Redesigning a nanobody against a ChsH2 OB-fold protein

The target is a ChsH2 C-terminal OB-fold domain-containing protein from Actinomycetes, possibly just one domain of it.

Target sequence: MVGKVARDAATAEFFDGTARGELLLRRCHDGHLSSPYATACETCAAADLTATPAKGGGTVVSHAAAHRRDGTTLPLVIVELDEGPWWWSCVVGAEPHEVTTGARVRLHHERADGGSEAVPVFRLVAA

Starting nanobody, numbered sequentially along the chain: QVQLVESGGGLVQAGGSLRLSCAASGFTSDFYIMHWYRQAPGKEREWVAAIKTTSGRTHYADSVKGRFTISRDNAKNTVYLQMNSLKPEDTAVYYCNVREYLSPGRTEDYWGQGTQVTVSA

Predicted complex (target, then binder):
């Protein structure tokens, strides 16, 4: 089942970013980076945040397997981006047994069929 | 339920040191950021330091860099604030805060009751 991948006023900027191949983090005046939906800096609580694209590198800090309707499995992950924020996503192009805690990943984007927004996903970085 | 208990406050002369502790329990996830805040009488609460549980990455307010160190006990859910070279302007109630990340888009903030630090001239 396709999840809710439609923008609203609160998510419009995020999806403008994914349409450009970006994952927009939130940056405070002191330069701390927070997750894409943060309304206040996760480090210092400053409220005046601006968007900045993530560089795209990260490390898997948690993983699980999701079983799809077509009988395939999808590695689900929590990624700690090199900039610090956590992001919940999946790894494409890999089997669940290939995805381990500590694995290096890189940001990519995919669209679900049906014309929905581009969503951030990850791929393993080749050793 | 999540509980935070601060300790280690007290009276100290300028130039002295104190170590604050925050014992945390009751979390349902491994993904949280621990903070210290402080509030002097008549002032807004201000952020002091943060530590992230997965990486141990630390951040400090400019007013305390080089003097304060946040750290975490690997065997316990306890965070420390080592405060060195204390100044009278560091006088405040110090609060432990935890932001727990429960699921995509869902966080919870928890606060301790505070511990008083008083730095005499």
């Amino acid at each position: 089942m396709v999840g809710k991948v439609a923008r609203d006023a609160a998510t419009a900027e995020f999806f403008d970013g994914t349409a450009r191949g970006e994952l927009l983090l939130r940056r405070c005046h002191d330069g701390h980076l927070s997750s894409p939906y943060a309304t206040a800096c996760e480090t210092c609580a400053a409220a005046d945040l601006t968007a900045t694209p993530a560089k795209g590198g990260g490390t898997v800090v948690s993983h699980a397997a999701a079983h799809r309707r077509d009988g395939t499995t999808l590695p689900l992950v929590i990624v700690e981006l090199d900039e610090g924020p956590w992001w919940w996503s999946c790894v494409v192009g890999a089997e669940p047994h290939e995805v381990t805690t500590g694995a290096r990943v890189r940001l990519h984007h995919e669209r679900a069929d049906g014309g929905s927004e581009a969503v951030p996903v990850f791929r393993l970085v080749a050793a | 339920q999540v509980q935070l208990v601060e300790s280690g406050g007290g009276l100290v002369q300028a130039g002295g040191s104190l170590r604050l502790s925050c014992a945390a329990s009751g979390f349902t996830s491994d993904f949280y950021i621990m903070h210290w805040y402080r509030q002097a009488p008549g002032k807004e609460r201000e952020w002091v330091a943060a530590i992230k549980t997965t990486s141990g990455r630390t951040h400090y307010a400019d007013s305390v860099k080089g003097r304060f160190t946040i750290s975490r006990d690997n065997a316990k859910n306890t965070v420390y604030l080592q405060m060195n070279s204390l100044k009278p302007e560091d006088t405040a109630v110090y609060y432990c805060n935890v932001r727990e990340y429960l699921s995509p888009g869902r966080t919870e903030d928890y606060w301790g009751q505070g511990t008083q630090v008083t730095v005499s001239a």

All structures and binding effects here are model predictions, and experiments might show something different.

The first variant combines I33L in the binder's CDR1 with S55T in CDR2. Ile33 rests against the target's Trp86, and Ser55 forms a hydrogen bond with the target's Glu80. The pair is predicted to weaken binding, so the starting design remains the running best. Leu33 lies against Glu42 instead of Trp86, while Thr55 keeps the hydrogen bond and also presses on Glu80. This variant alone cannot show which change is responsible.

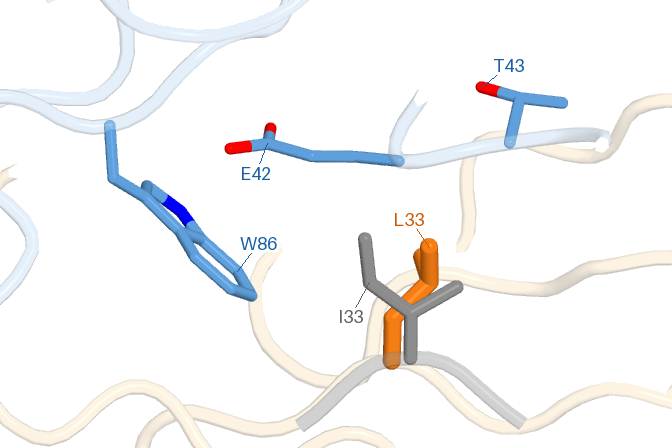
I33L beside target Glu42, Thr43 and Trp86, with the old side chain in gray, the new one in orange and target residues in blue. In every panel, a dashed line is a polar contact in that particular model; the description keeps to bonds found in a majority of the models.

Next, A50K replaces a CDR2 alanine that only grazes the target's Thr43. The modelled interaction gets much weaker, and the change is dropped. The variant cannot be placed reliably on the target. A likely explanation is that the space beside the Thr43 loop accommodates a methyl group but not a long, charged side chain.

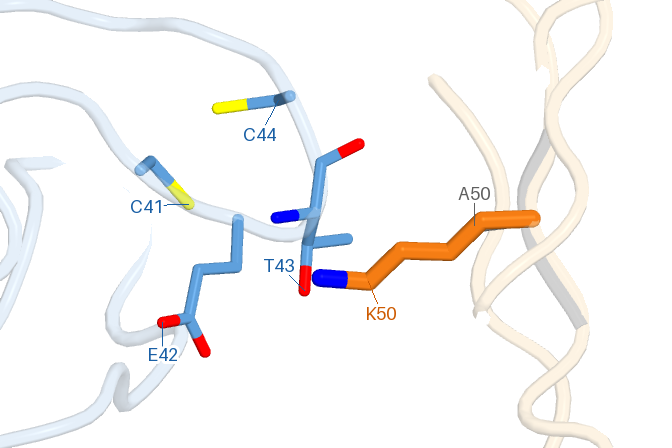
A50K, laid onto the earlier design's pose, with target Cys41, Glu42, Thr43 and Cys44.

H35V in CDR1 is then tried with S55G. The binder's His35 hydrogen-bonds to the backbone of target Glu42, and Ser55 to Glu80. The predicted effect is negative, and neither change is kept. No dependable binding arrangement emerges. Valine and glycine have no side-chain groups that could make these hydrogen bonds, which plausibly explains the loss, although their separate contributions are unknown.

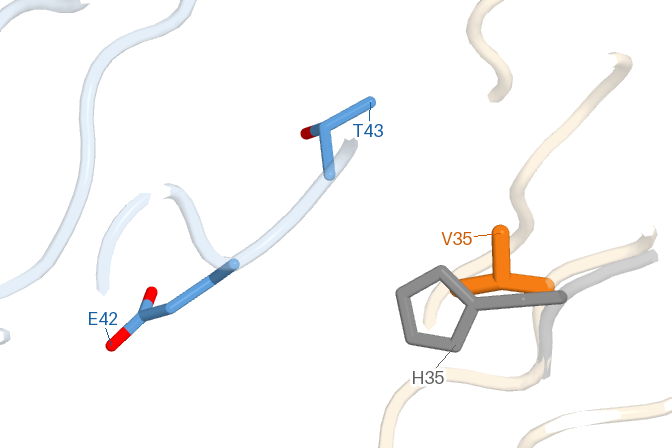
H35V near target Glu42 and Thr43.

F31L alters a CDR1 phenylalanine that covers Val61, Ser62, Ile78 and Trp86 on the target's strands. Predicted binding is essentially unchanged, and the starting design stays. Leu31 retains Ile78 and Trp86 but lets go of Val61 and Ser62, while the binder's Arg99 gains a hydrogen bond to the Glu42 backbone. A smaller hydrophobic side chain seems able to cover the core of this patch.

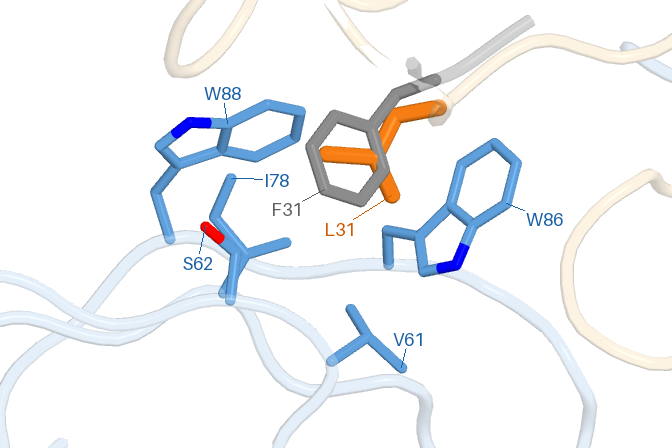
F31L with target Val61, Ser62, Ile78, Trp86 and Trp88.

The next variant carries I33L alone, replacing the isoleucine that leans on target Trp86. The predicted effect is neutral, so the change is not adopted. Leu33 again trades Trp86 for Glu42, apparently an even exchange. This suggests that the loss in the first variant came from S55T, or from the combination.

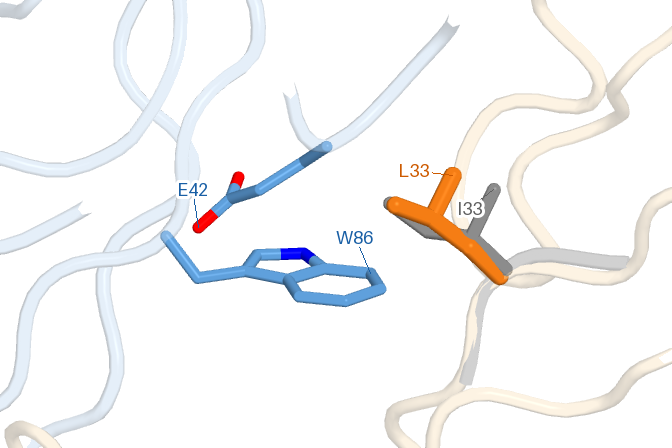
I33L with target Glu42 and Trp86.

Y32V in CDR1 is paired with S55T. The binder's Tyr32 has only marginal contact with target Trp86, while Ser55 bonds to Glu80. Together the changes are predicted to weaken binding, and both are discarded. Val32 remains marginal, Thr55 both bonds to and presses against Glu80, and the binder's Arg57 gains a salt bridge to that glutamate. These contacts do not explain the loss. Both variants containing Thr55 fare worse, hinting that its extra methyl group is unwelcome, but neither isolates it.

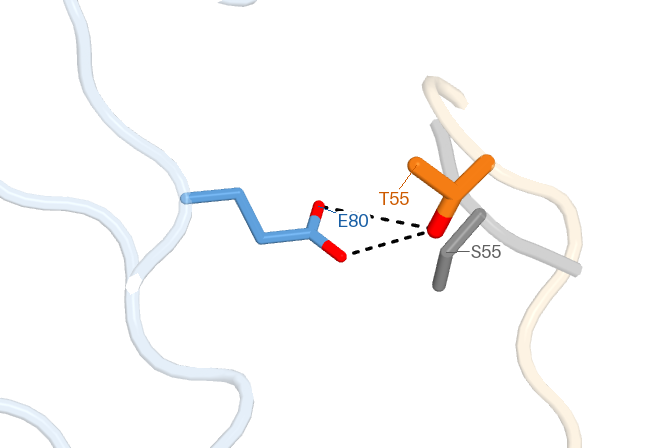
S55T beside target Glu80.

I33M puts methionine in place of the isoleucine next to target Trp86. The modelled interaction gets stronger, and this variant becomes the running best. Met33 lies against Glu42, and the binder's His35 gains a hydrogen bond to the Thr43 backbone. Leucine also reached Glu42 without benefit, so that contact alone is an unlikely cause. The flexible, unbranched methionine may fit the loop more comfortably and let His35 settle against it.

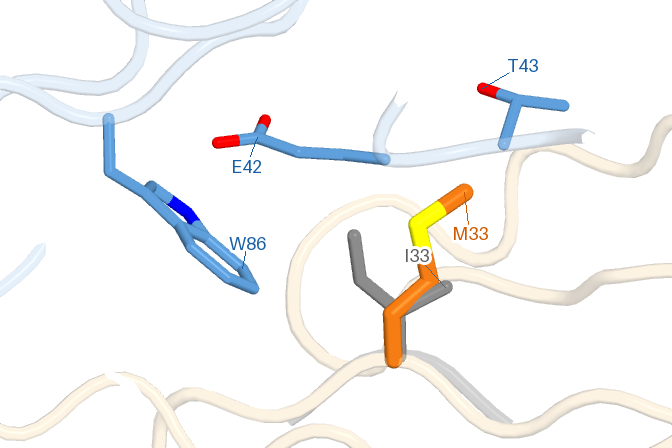
I33M with target Glu42, Thr43 and Trp86.

With Met33 in place, F31L is tried where the phenylalanine still spans target Val61, Ser62, Ile78 and Trp86. The modelled interaction is about as strong as before, and Phe31 stays. Leu31 touches Ile78, Trp86 and now Trp88, so a new hydrophobic contact may offset those lost at Val61 and Ser62.

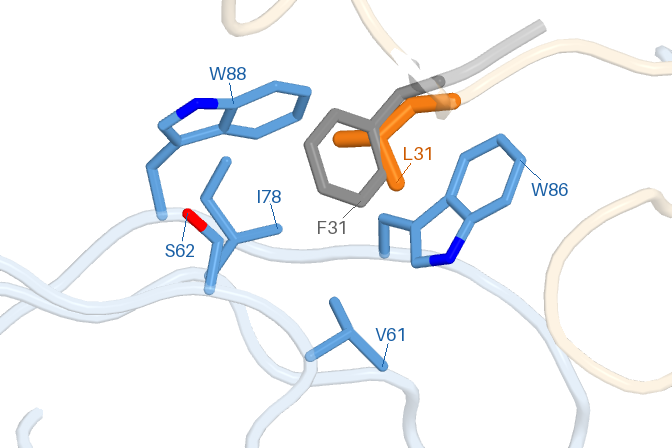
F31L among target Val61, Ser62, Ile78, Trp86 and Trp88.

R99Y changes a CDR3 arginine that brushes the target's Cys41 and Glu42. The predicted effect is negative, leaving the running best as it is. Tyr99 lies against Glu42, and the binder's Tyr32 now bonds to Glu42 and contacts Trp86. Phe31, however, loses Val61, Ser62 and Ile78. The bulky ring may push CDR1 out of position, and it also removes a positive charge near a glutamate.

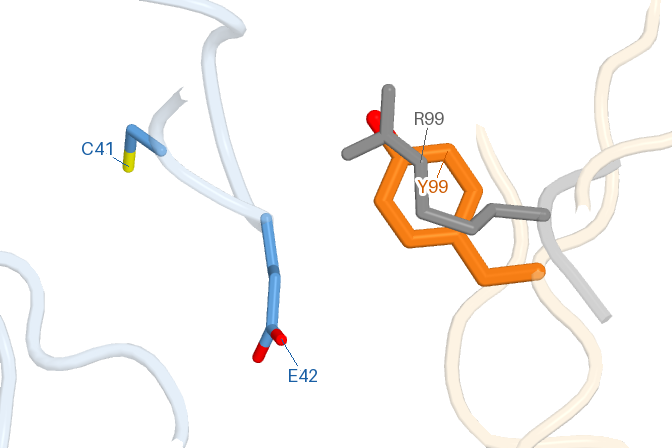
R99Y next to target Cys41 and Glu42.

In CDR2, R57V replaces an arginine that hydrogen-bonds to the backbone of target Asp82 and Glu83. Little difference in binding is predicted, and the change is not carried forward. Val57 makes no persistent contact with the target. The arginine's bonds therefore seem to add little, perhaps because water can satisfy the same backbone groups about as well.

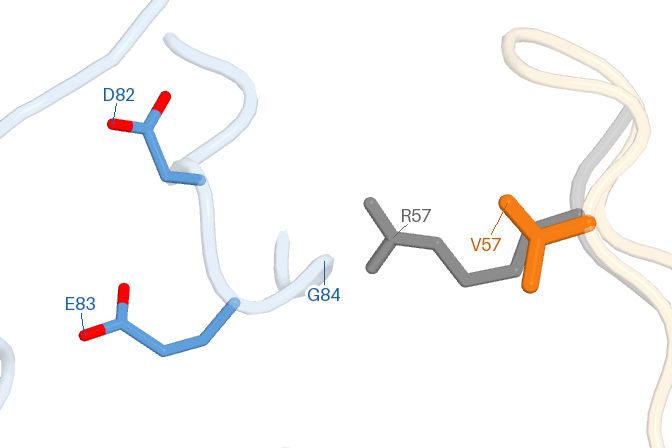
R57V near target Asp82, Glu83 and Gly84.

Y101F and P104I are made together in CDR3. In the running best, Tyr101 sits against target Glu42 and Trp86, and Pro104 against Trp88. The pair is predicted to strengthen binding, and both changes join Met33 in the new running best. Phe101 keeps the tyrosine's contacts, while Ile104 reaches the target's Tyr37 and Trp87 as well as Trp88. Wider hydrophobic coverage of these aromatic residues is a plausible reason, but neither change can be credited separately.

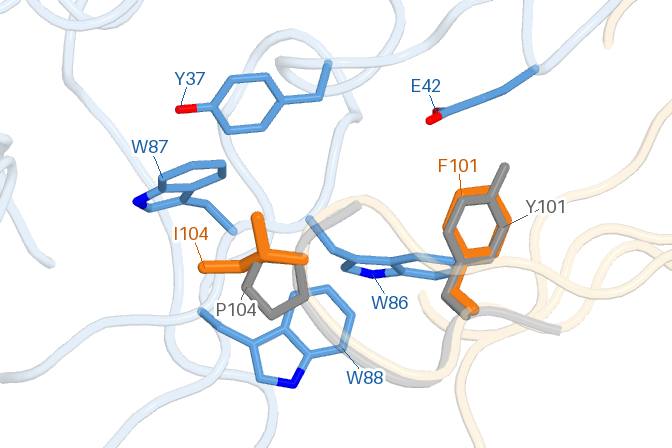
Y101F and P104I with target Tyr37, Glu42, Trp86, Trp87 and Trp88.

The following variant combines F101N and S103D in the same loop. Phe101 contacts target Glu42 and Trp86, whereas Ser103 only skims Trp88. The predicted effect is strongly negative, and both changes are dropped. The binder's position on the target becomes uncertain. Asparagine removes a ring from beside Trp86, and aspartate brings a negative charge near Trp88 and acidic Glu42; either could be costly.

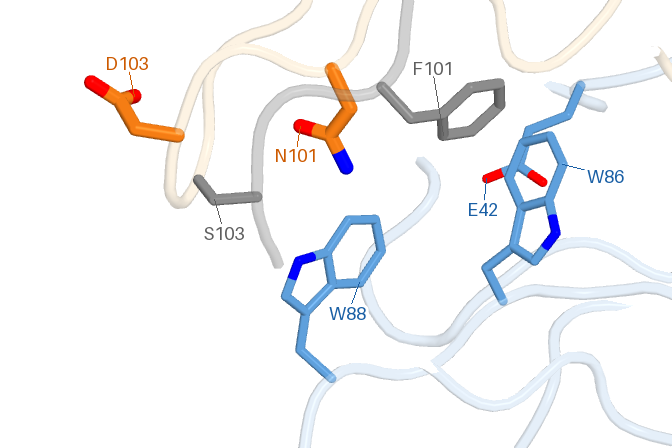
F101N and S103D, laid onto the earlier design's pose, with target Glu42, Trp86 and Trp88.

R99K exchanges one basic residue for another. At this stage the binder's Arg99 hydrogen-bonds to the backbone of target Cys41 and Glu42. The predicted effect is positive, and Lys99 is added to the running best. The lysine rests against Glu42 without those hydrogen bonds, so the contacts alone do not account for the gain. Unlike tyrosine, it keeps a positive charge near the glutamate, and its slimmer tip may fit more easily than arginine's.

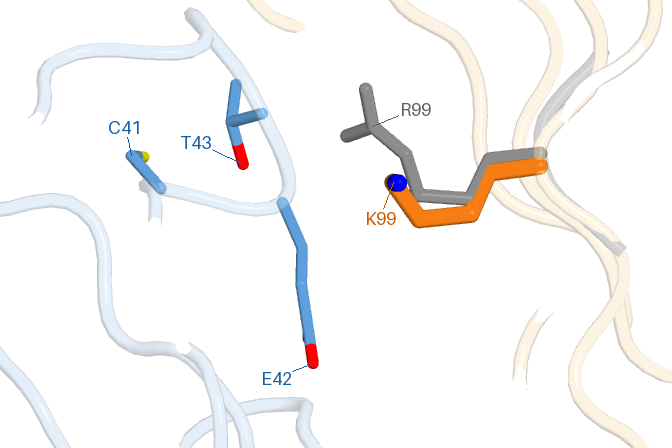
R99K with target Cys41, Glu42 and Thr43.

F31L is now applied to this design, in which Phe31 again covers target Val61, Ser62, Ile78 and Trp86. The modelled interaction gets weaker, so the phenylalanine is retained. Leu31 holds all of these except Ser62. Since earlier leucine variants gave up more without penalty, the contacts do not explain the result; the effect may depend on the changes made in CDR3.

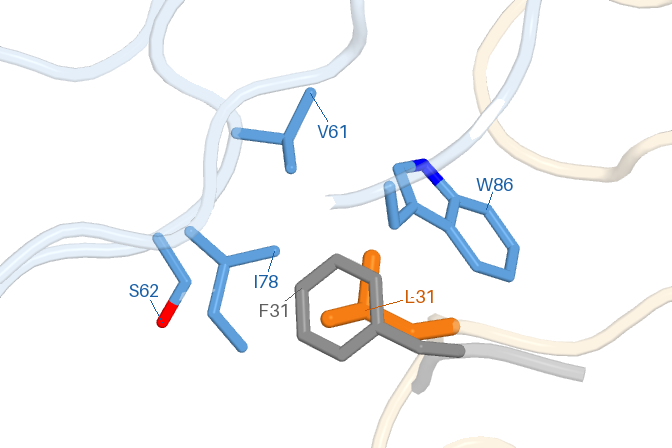
F31L against target Val61, Ser62, Ile78 and Trp86.

Another variant joins F31L to T53N in CDR2. Phe31 has the same target partners, and Thr53 lies at the fringe of Glu80 and Trp86. The predicted effect is about neutral, and the running best stands. Leu31 contacts Ile78, Trp86 and Trp88, and Asn53 just reaches Trp86. Elsewhere, the binder's Met33 loses Thr43, Thr54 loses Val61, and Ser55 loses its bond to Glu80. Why this fares better than F31L alone is not evident from the contacts.

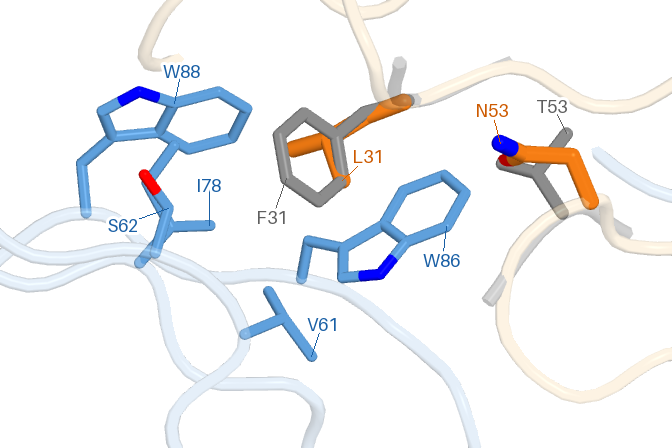
F31L and T53N with target Val61, Ser62, Ile78, Trp86 and Trp88.

F101L replaces the CDR3 ring lying against target Glu42 and Trp86. The change is predicted to weaken binding greatly and is not kept. Leu101 touches Trp86 and Trp88 but leaves Glu42. The binder's Met33 also loses Glu42, Thr54 loses Val61, and Ile104 loses the target's Tyr37. Hydrophobicity alone appears insufficient here: a flat ring probably spans the gap between Glu42 and Trp86 and steadies the neighbouring contacts.

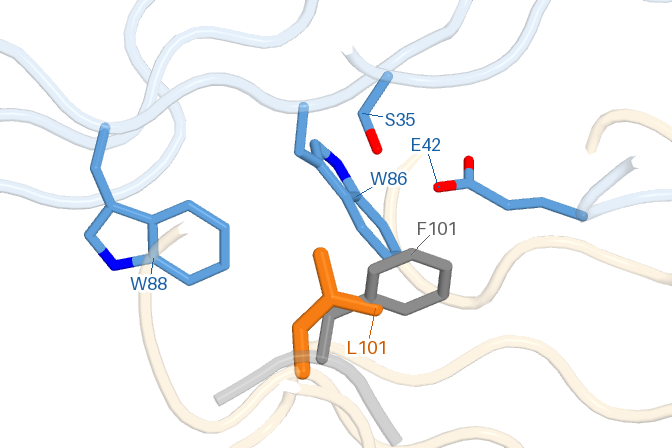
F101L with target Ser35, Glu42, Trp86 and Trp88.

The best design overall carries I33M, R99K, Y101F and P104I. It is predicted to bind far more strongly than the starting nanobody, and its interface is modelled with confidence.

Final sequence: QVQLVESGGGLVQAGGSLRLSCAASGFTSDFYMMHWYRQAPGKEREWVAAIKTTSGRTHYADSVKGRFTISRDNAKNTVYLQMNSLKPEDTAVYYCNVKEFLSIGRTEDYWGQGTQVTVSA

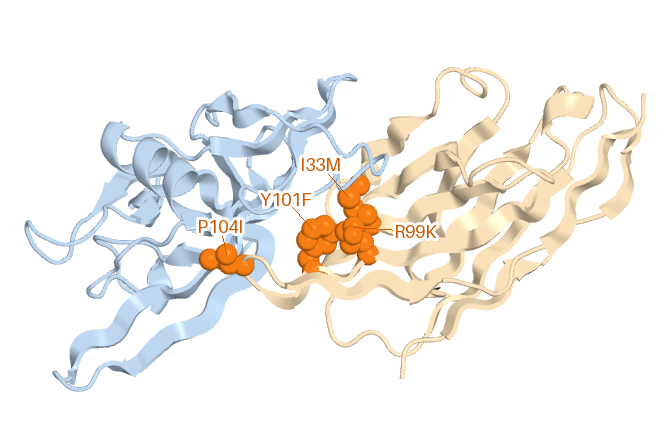
The final complex, with the target in pale blue, the binder in pale orange and the side chains that differ from the start as orange spheres.

On the target's strands around Trp86, the predictions favor hydrophobic coverage. Binder position 101 needs an aromatic ring between Trp86 and Glu42, and phenylalanine there works well alongside an isoleucine at 104 that reaches target Tyr37, Trp87 and Trp88. At position 31, over Val61, Ser62 and Ile78, phenylalanine is the safer choice: leucine is often tolerated but never brings a predicted gain.

Along the target loop from Glu42 to Cys44, the predictions favor flexible, unbranched side chains, with methionine at binder position 33 and lysine at 99, and a small residue at 50. The binder's His35 and framework Trp47 hydrogen-bond to this loop's backbone, and His59 rests against Thr43. In CDR2, Thr54 and Ser55 bond to target Glu80 and Lys52 to the Gly84 backbone, whereas Arg57 appears dispensable. Trp47, Lys52, Thr54 and His59 were never varied, so their importance is inferred from contacts alone.

The predictions argue against lysine at 50, tyrosine at 99 and leucine at 101. They also disfavor combining polar replacements at 101 and 103, and every variant that replaces Ser55, although those changes were only tried in pairs.